User: The target is a C4-type zinc ribbon domain-containing protein from unclassified Verrucomicrobiota.

Target sequence: MSTIVNDLFALQQILARGDSAPAAKMALIQPLRERVPPAILAHFLRSLACGRRGVSLVRHGVCSECHIRVARATIHSLARPTDLHLCESCGAFLMLAPEEMPEAVPAPTPLAPAGPRRRGRPATLVVA

Starting antibody Fv, each chain numbered sequentially: VH: QVQLQQSRAELARPGASVKMSCKASGYTFTRNSMQWVKQRPGQALEWIGYISPATGSTKNNQKFKDKATLTADKSSSTAYMQLSSLTSDDSAVYYCARGRYVIDYWGQGTTLTVSS VL: DIVLTQSPAILSVTPGDSVSLSCRASQSVYFTLHWYQQRSHESPRLLITYISLRFSGIPSRFSGNGSGTDFTLNINSVETEDFGMYFCQQDLQSPPTFGGGTKLEIK

The two are predicted to dock like this:
């Protein structure tokens, strides 16, 4: 997950520690900054300047910075390493909390005990 | 709507101690840090230190480590700074200022005069 | 400690003039440089953060640029409420430090 949002999250952690960040972590500021497009970095930094997180974790469908529900389509998109998403309410970049990330498709036997129930519908999403 | 209301001006004698307050409103006190800054005429602003109200964790500029003690009371949303062993060099305006990442809002300042 | 040197110490101008205030760091502060305004008998207020980002409510006549060790605050067409002190500040390294300030005064 080496994405722009992960780089912003790392930068946020470093910038919040004004008291004793080791020199090795301070040396990461420049490389992390250079990997982020300027317009995206500017939006992120404006949030920090207002005392808000620039990156917000989403747990249980909710933005952890403003506590407003995130649209389901957006949550679905957060599970994929693709585009950036902003909270529509507070403007923070959204990142799915690690414990909410889907692993590889749970194919083996999550419901094995239930036995192979015939799924009449293609629903099954079967479409798989 | 963020406001930082500081305590009244102080007059003290050399060797005494004073404790100043900074009452915060308009934001969640425990979700930000409180900074303290000294201003004397003709000198640069000097950072004294900060406190995290959520944890009580503090950090002082080494220059002020034996001079300033920072505390906070979550229940009243108030930060405090105590200055000890006062000398005439401690005469200044002292600001509290909010800033987890960037110092963005400042209190009105508390003037301390140390007079022998 | 990182030293920030501001120049000039005093800048006398007529309203409508455009000015540039300099801040030089003793070592690189990357992009963690901020500018504050302090009018007479007031507390400081944040103008520009992270070199060039205007804080909320700050007029567009204020702008900032620079990198590394050399930074500039620009005021395009000075207005009467702009007179006062201007400070730069770094927070790359603890302790955060401020420049000595530039006084902008009416000519």
């Amino acid at each position: 997950m080496s994405t722009i949002v992960n780089d912003l999250f790392a930068l946020q952690q470093i910038l919040a520690r004004g008291d004793s960040a080791p020199a090795a972590k301070m040396a990461l500021i420049q490389p992390l900054r250079e990997r982020v497009p300027p317009a995206i970095l500017a939006h992120f930094l404006r949030s920090l300047a207002c005392g808000r997180r620039g990156v917000s974790l989403v747990r249980h469908g909710v933005c952890s910075e403003c506590h407003i529900r995130v649209a389901r389509a957006t949550i679905h998109s957060l599970a994929r390493p693709t585009d950036l998403h902003l909270c529509e309410s507070c403007g923070a970049f959204l990142m799915l909390a690690p414990e909410e990330m889907p692993e590889a498709v749970p194919a083996p036997t999550p419901l094995a005990p239930a036995g192979p129930r015939r799924r009449g519908r293609p629903a099954t999403l079967v479409v798989a | 709507q963020v406001q930082l209301q500081q305590s009244r001006a102080e007059l003290a004698r050399p060797g005494a101690s004073v404790k100043m307050s900074c009452k915060a409103s308009g934001y969640t006190f425990t979700r930000n840090s409180m900074q303290w800054v000294k201003q004397r005429p003709g000198q640069a602003l000097e950072w004294i230190g900060y406190i995290s109200p959520a944890t009580g964790s503090t950090k002082n500029n080494q220059k002020f480590k034996d001079k300033a003690t920072l505390t906070a009371d979550k229940s009243s949303s108030t930060a405090y700074m105590q200055l000890s062993s006062l000398t005439s060099d401690d005469s200044a305006v002292y600001y509290c200022a909010r800033g987890r990442y960037v110092i963005d809002y400042w209190g009105q300042g508390t003037t301390l005069t140390v007079s022998s | 400690d990182i030293v920030l040197t501001q120049s000039p110490a005093i800048l006398s101008v007529t309203p409508g003039d455009s000015v540039s205030l300099s801040c030089r760091a003793s070592q690189s502060v990357y992009f963690t440089l901020h500018w504050y305004q302090q009018r007479s008998h007031e507390s400081p207020r944040l103008l520009i953060t992270y070199i060039s980002l205007r804080f909320s409510g700050i007029p567009s006549r204020f702008s900032g640029n620079g990198s590394g060790t050399d930074f500039t605050l620009n005021i395009n067409s000075v207005e009467t409420e702009d007179f006062g002190m201007y400070f730069c500040q770094q927070d790359l390294q603890s302790p955060p430090t401020f420049g000595g300030g530039t006084k902008l005064e009416i000519k």

Every structure and outcome here is computed, and none is measured.

What does light D91T do?

Reply: It is predicted to bind worse. Neither side chain at this CDR-L3 position steadily touches the target, so the effect seems indirect: the pose shifts and heavy Y101 loses target Q12 and L15. The starting design remains the template.

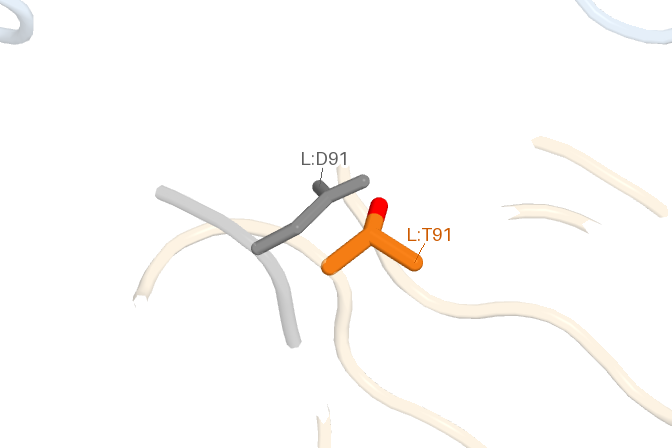
Light D91T, with no target residue close enough to draw; close-ups show old side chains gray, new ones orange and target residues blue. Each close-up shows one of several predicted models, with close polar atoms joined by dashes; the text follows the consensus of the predictions, so the two can differ.

User: And heavy Y101D + light S94G?

Reply: The pair is predicted to be very damaging, leaving no reliable pose. Light S94 only grazes the target, whereas heavy Y101 in CDR-H3 lies against target Q12, L15, A16 and L48. A charge on that largely nonpolar patch is the likelier problem.

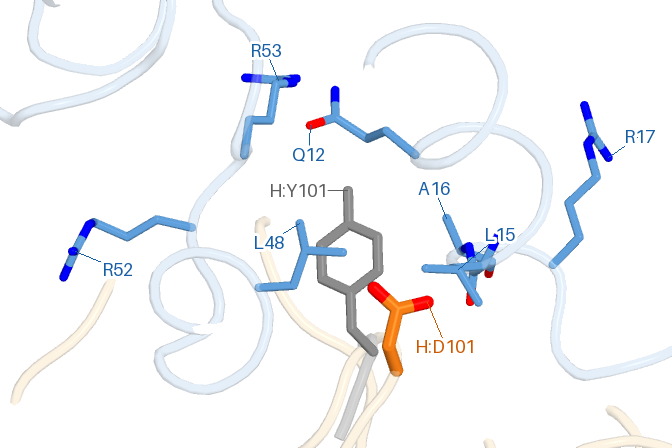
Heavy Y101D, overlaid on the template's pose, with target Q12, L15, A16 and L48.

User: What about heavy K59H + Y101W?

Reply: Predicted binding is far worse, again without a dependable pose. Tryptophan may be too bulky for the tyrosine's site, but heavy K59, which rests on target D19, changes too.

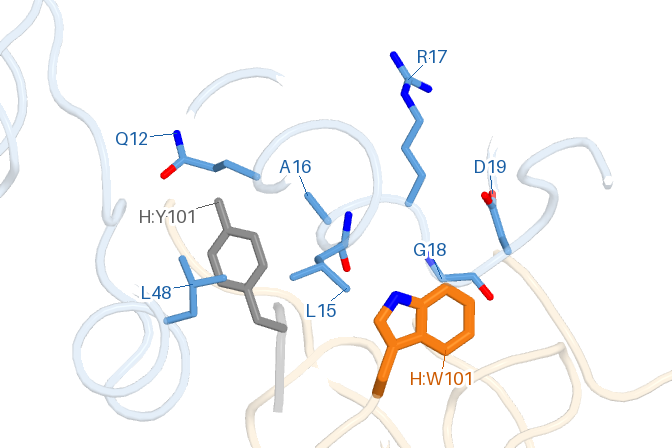
Heavy Y101W, overlaid on the template's pose, with target Q12, L15, A16 and L48.

User: How does heavy R31F + light S94K fare?

Reply: It is predicted to be tolerated, with no real change, so the template stays. Heavy R31 in CDR-H1 gives up its salt bridge to target E65 and hydrogen bond to H67, but also escapes the like charge of target R53. Light K94 settles against target G18. These changes may cancel.

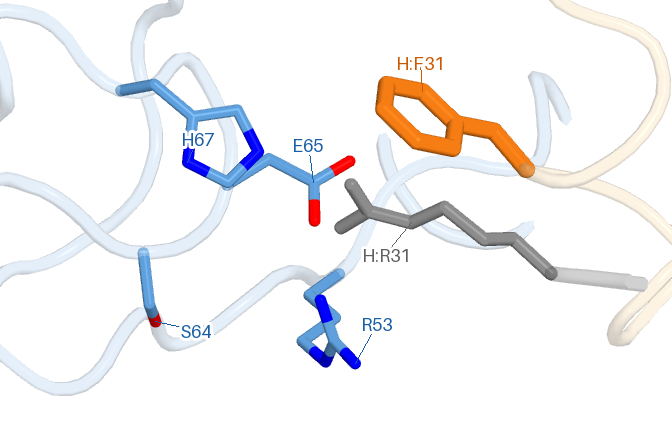
Heavy R31F with target R53, E65 and H67.

User: Heavy S33D?

Reply: The modelled interaction gets stronger. The CDR-H1 serine has no steady contact, while aspartate forms a salt bridge with target R17, the probable source of the gain. Heavy R100 also pairs with target E65. This becomes the template.

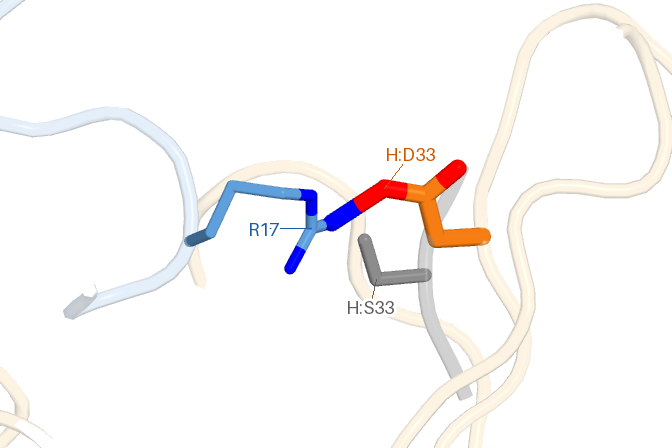
Heavy S33D with target R17.

User: What happens with heavy G99L + R100Y?

Reply: This design is predicted to bind much more weakly. In CDR-H3, leucine reaches target R17 and tyrosine meets target G51 and R52, but the salt bridge from heavy R100 to target E65 disappears and the pose moves. The new contacts apparently cannot compensate.

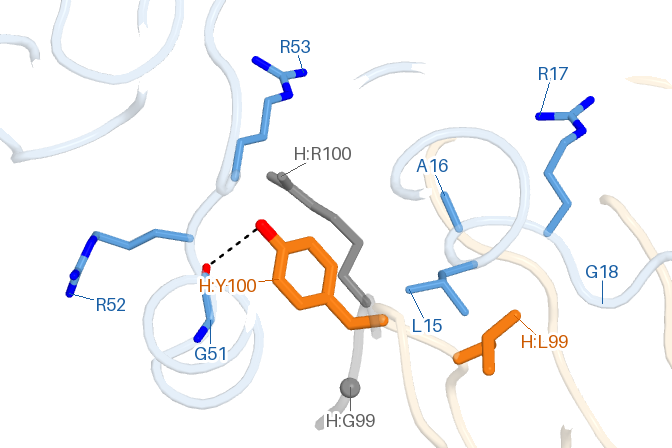
Heavy G99L + R100Y with target R17, G51, R52 and R53.

User: And heavy G99R + light L92F?

Reply: Together they are predicted to be advantageous, and both enter the template. Where glycine only brushes target R17, heavy R99 hydrogen-bonds to the backbone of target L15 and A16. In CDR-L3, light F92 trades target M26 for P22 and K25, adding a backbone hydrogen bond to K25. Either mutation could account for the gain.

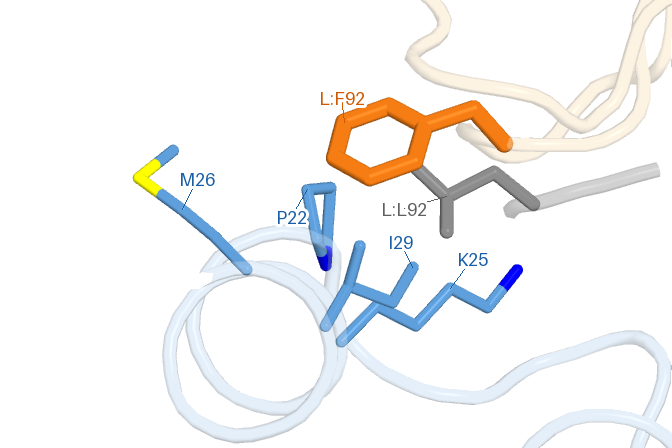
Light L92F with target P22, K25 and M26.

User: Heavy K59L + light F31Y?

Reply: The modelled interaction gets weaker. Heavy L59 still touches target D19, and light Y31 in CDR-L1 adds target R33 and L41 to I29 and L45, so the contacts do not explain it. Losing a positive charge beside D19 or burying a hydroxyl might.

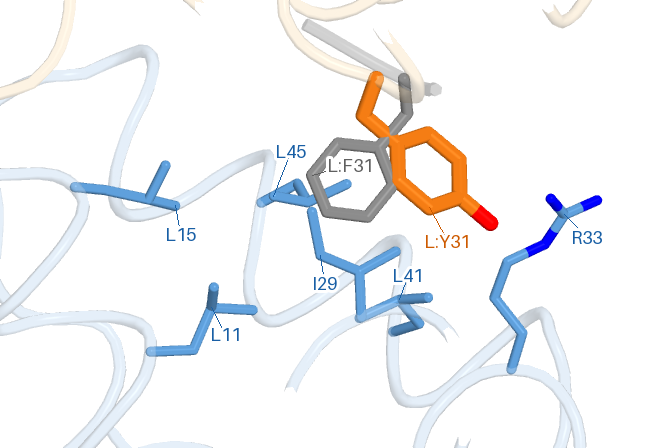
Light F31Y with target I29, R33, L41 and L45.

User: What does light Y50D do?

Reply: It is predicted to be severely damaging, and no credible pose emerges. This CDR-L2 tyrosine lies against target L45, a hydrophobic surface that probably suits a ring far better than a small charged group.

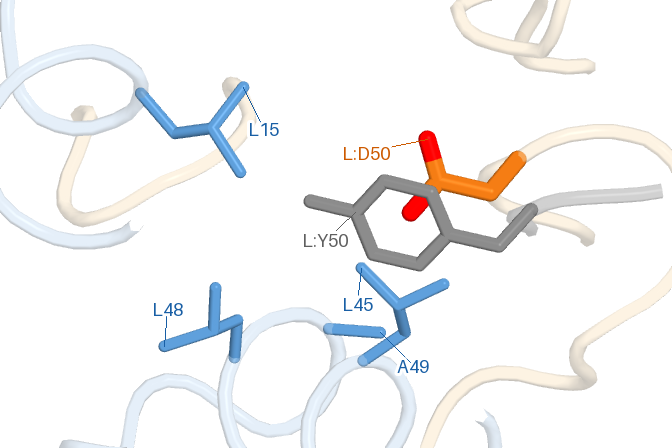
Light Y50D with target L15, L45, L48 and A49.

User: How about heavy Y50H + R99K?

Reply: That pair is predicted to bind worse. Heavy H50 in CDR-H2 keeps the contact with target G18, but heavy K99 loses the hydrogen bonds to the backbone of target L15 and A16. Charge alone may not replace arginine's reach and hydrogen-bond donors.

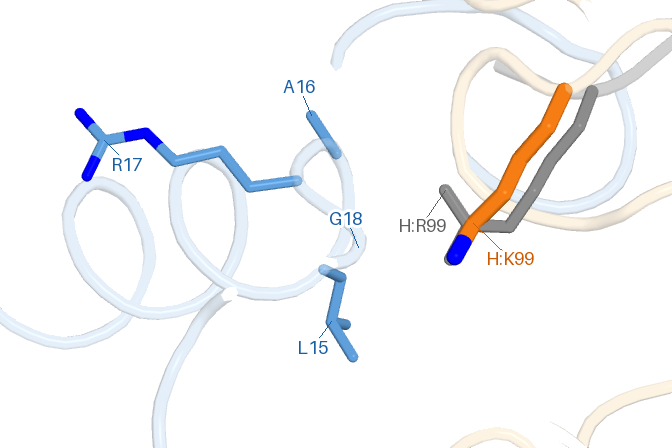
Heavy R99K with target L15, A16, R17 and G18.

User: Heavy R31W + R99E?

Reply: Predicted binding falls sharply, with no trustworthy pose. Heavy R31 is replaceable in the earlier phenylalanine design, so suspicion falls on heavy E99, which cannot donate hydrogen bonds to target backbone carbonyls. The bulky tryptophan may also contribute.

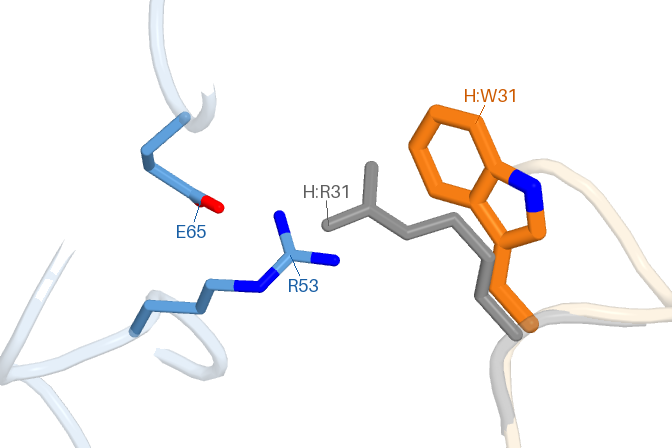
Heavy R31W, overlaid on the template's pose, with target R53 and E65.

User: And heavy R99H + R100G?

Reply: It is predicted to bind more weakly. Histidine still hydrogen-bonds to the target backbone, now at L15 and R17, but glycine forfeits heavy R100's bond to the backbone of target G51. That loss, or a looser CDR-H3, could be responsible.

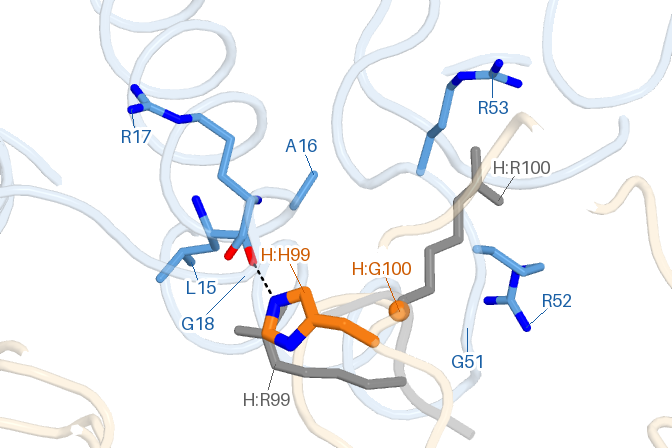
Heavy R99H + R100G with target L15, A16, R17 and G51.

User: What about light Y30Q + F92E?

Reply: The modelled interaction gets much weaker. Light Q30 keeps target M26 and gains a backbone hydrogen bond with R33, but lets go of I29. Light E92 retains the backbone bond to target K25 without the packing against P22 and K25. Polar groups seem poor substitutes for these rings.

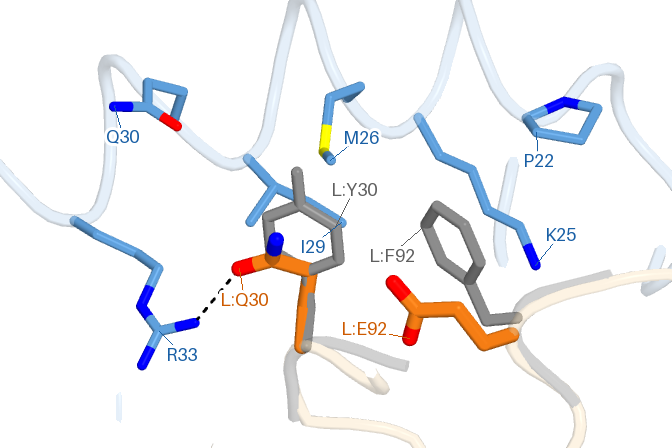
Light Y30Q + F92E with target P22, K25, M26, I29 and R33.

User: Light L53K?

Reply: This mutation is predicted to be highly damaging. The CDR-L2 leucine sits against target L45 and R46, while lysine touches only target A42. It likely sacrifices hydrophobic packing and brings a like charge toward R46.

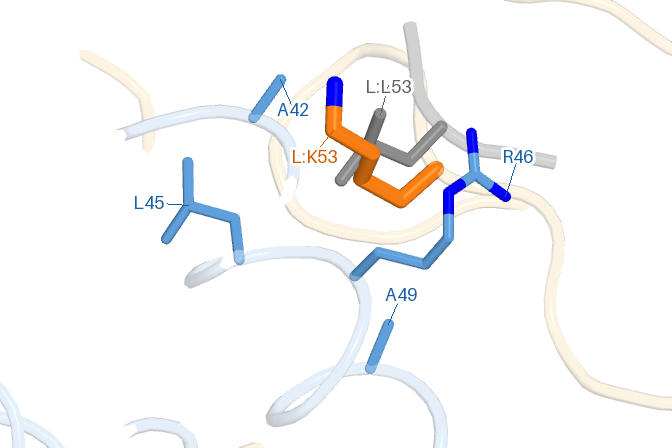
Light L53K with target A42, L45 and R46.

User: How does heavy Y50V + Y101D fare?

Reply: It is predicted to bind far worse, with no reliable pose. The mutations remove one ring from target G18 and another from the patch around target L15 and L48. Both designs containing heavy Y101D end this way, which implicates it, though it never appears alone.

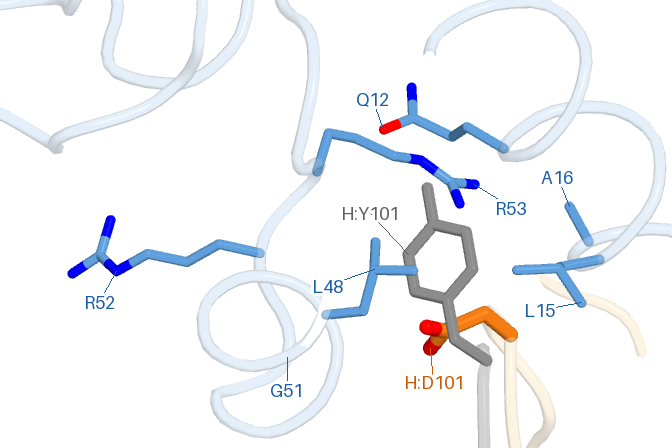
Heavy Y101D with target Q12, L15, A16, L48 and G51.

User: And light F31N + S94A?

Reply: Predicted binding weakens. Light 94 only skims target G18 either way, but asparagine hardly reaches target I29 and L45, which light F31 packs against. The lost hydrophobic contact is the likely cause.

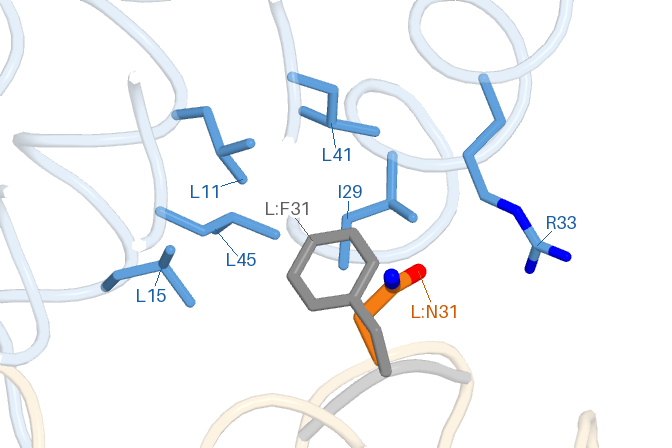
Light F31N with target I29, R33 and L45.

User: What does light T32L + P96W do?

Reply: It is predicted to bind more tightly and becomes the template. In CDR-L1, leucine packs against target L15, which threonine only grazes. In CDR-L3, tryptophan reaches target G18, where proline has no steady contact. Both plausibly fill empty space, though their shares cannot be separated. Heavy R99 loses its bond to target A16.

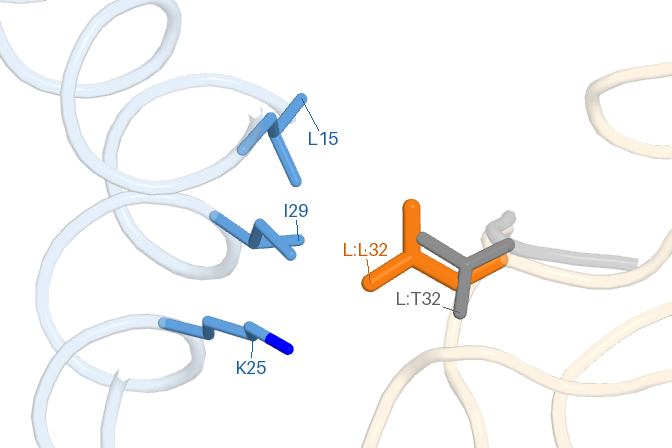
Light T32L with target L15, K25 and I29.

User: Which design is best overall, and what does this target want?

Reply: The best carries heavy S33D + G99R and light T32L + L92F + P96W. It is predicted to bind far better than the start, with a confidently modelled interface.

Its sequence: VH: QVQLQQSRAELARPGASVKMSCKASGYTFTRNDMQWVKQRPGQALEWIGYISPATGSTKNNQKFKDKATLTADKSSSTAYMQLSSLTSDDSAVYYCARRRYVIDYWGQGTTLTVSS VL: DIVLTQSPAILSVTPGDSVSLSCRASQSVYFLLHWYQQRSHESPRLLITYISLRFSGIPSRFSGNGSGTDFTLNINSVETEDFGMYFCQQDFQSPWTFGGGTKLEIK

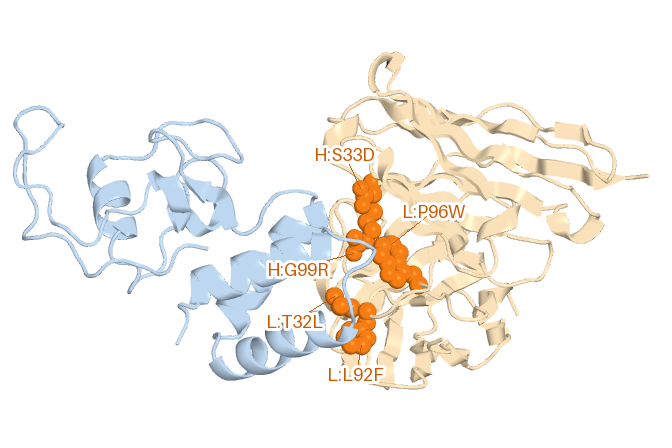
The final complex, target pale blue and binder pale orange, with side chains that differ from the start as orange spheres.

The predictions favor aromatic and hydrophobic side chains against the target's helices: heavy Y101 on L15 and L48, light L32 on L15, light Y30 and F31 on I29, light Y50 and L53 on L45, and light F92 on P22 and K25. Light W96 and heavy Y50 cover the target's loop at G18.

Polar contacts favor heavy R99 for the backbone of target L15, and heavy R100 for target G51 and E65. Heavy D33 helps when introduced, although its salt bridge to target R17 is not evident in the final model. Heavy R31 and light S94 look more flexible, while light D91 is best kept.

Above all, the predictions disfavor charged or small polar replacements in the hydrophobic contacts, most clearly at light Y50 and L53, and probably at heavy Y101 and light F31.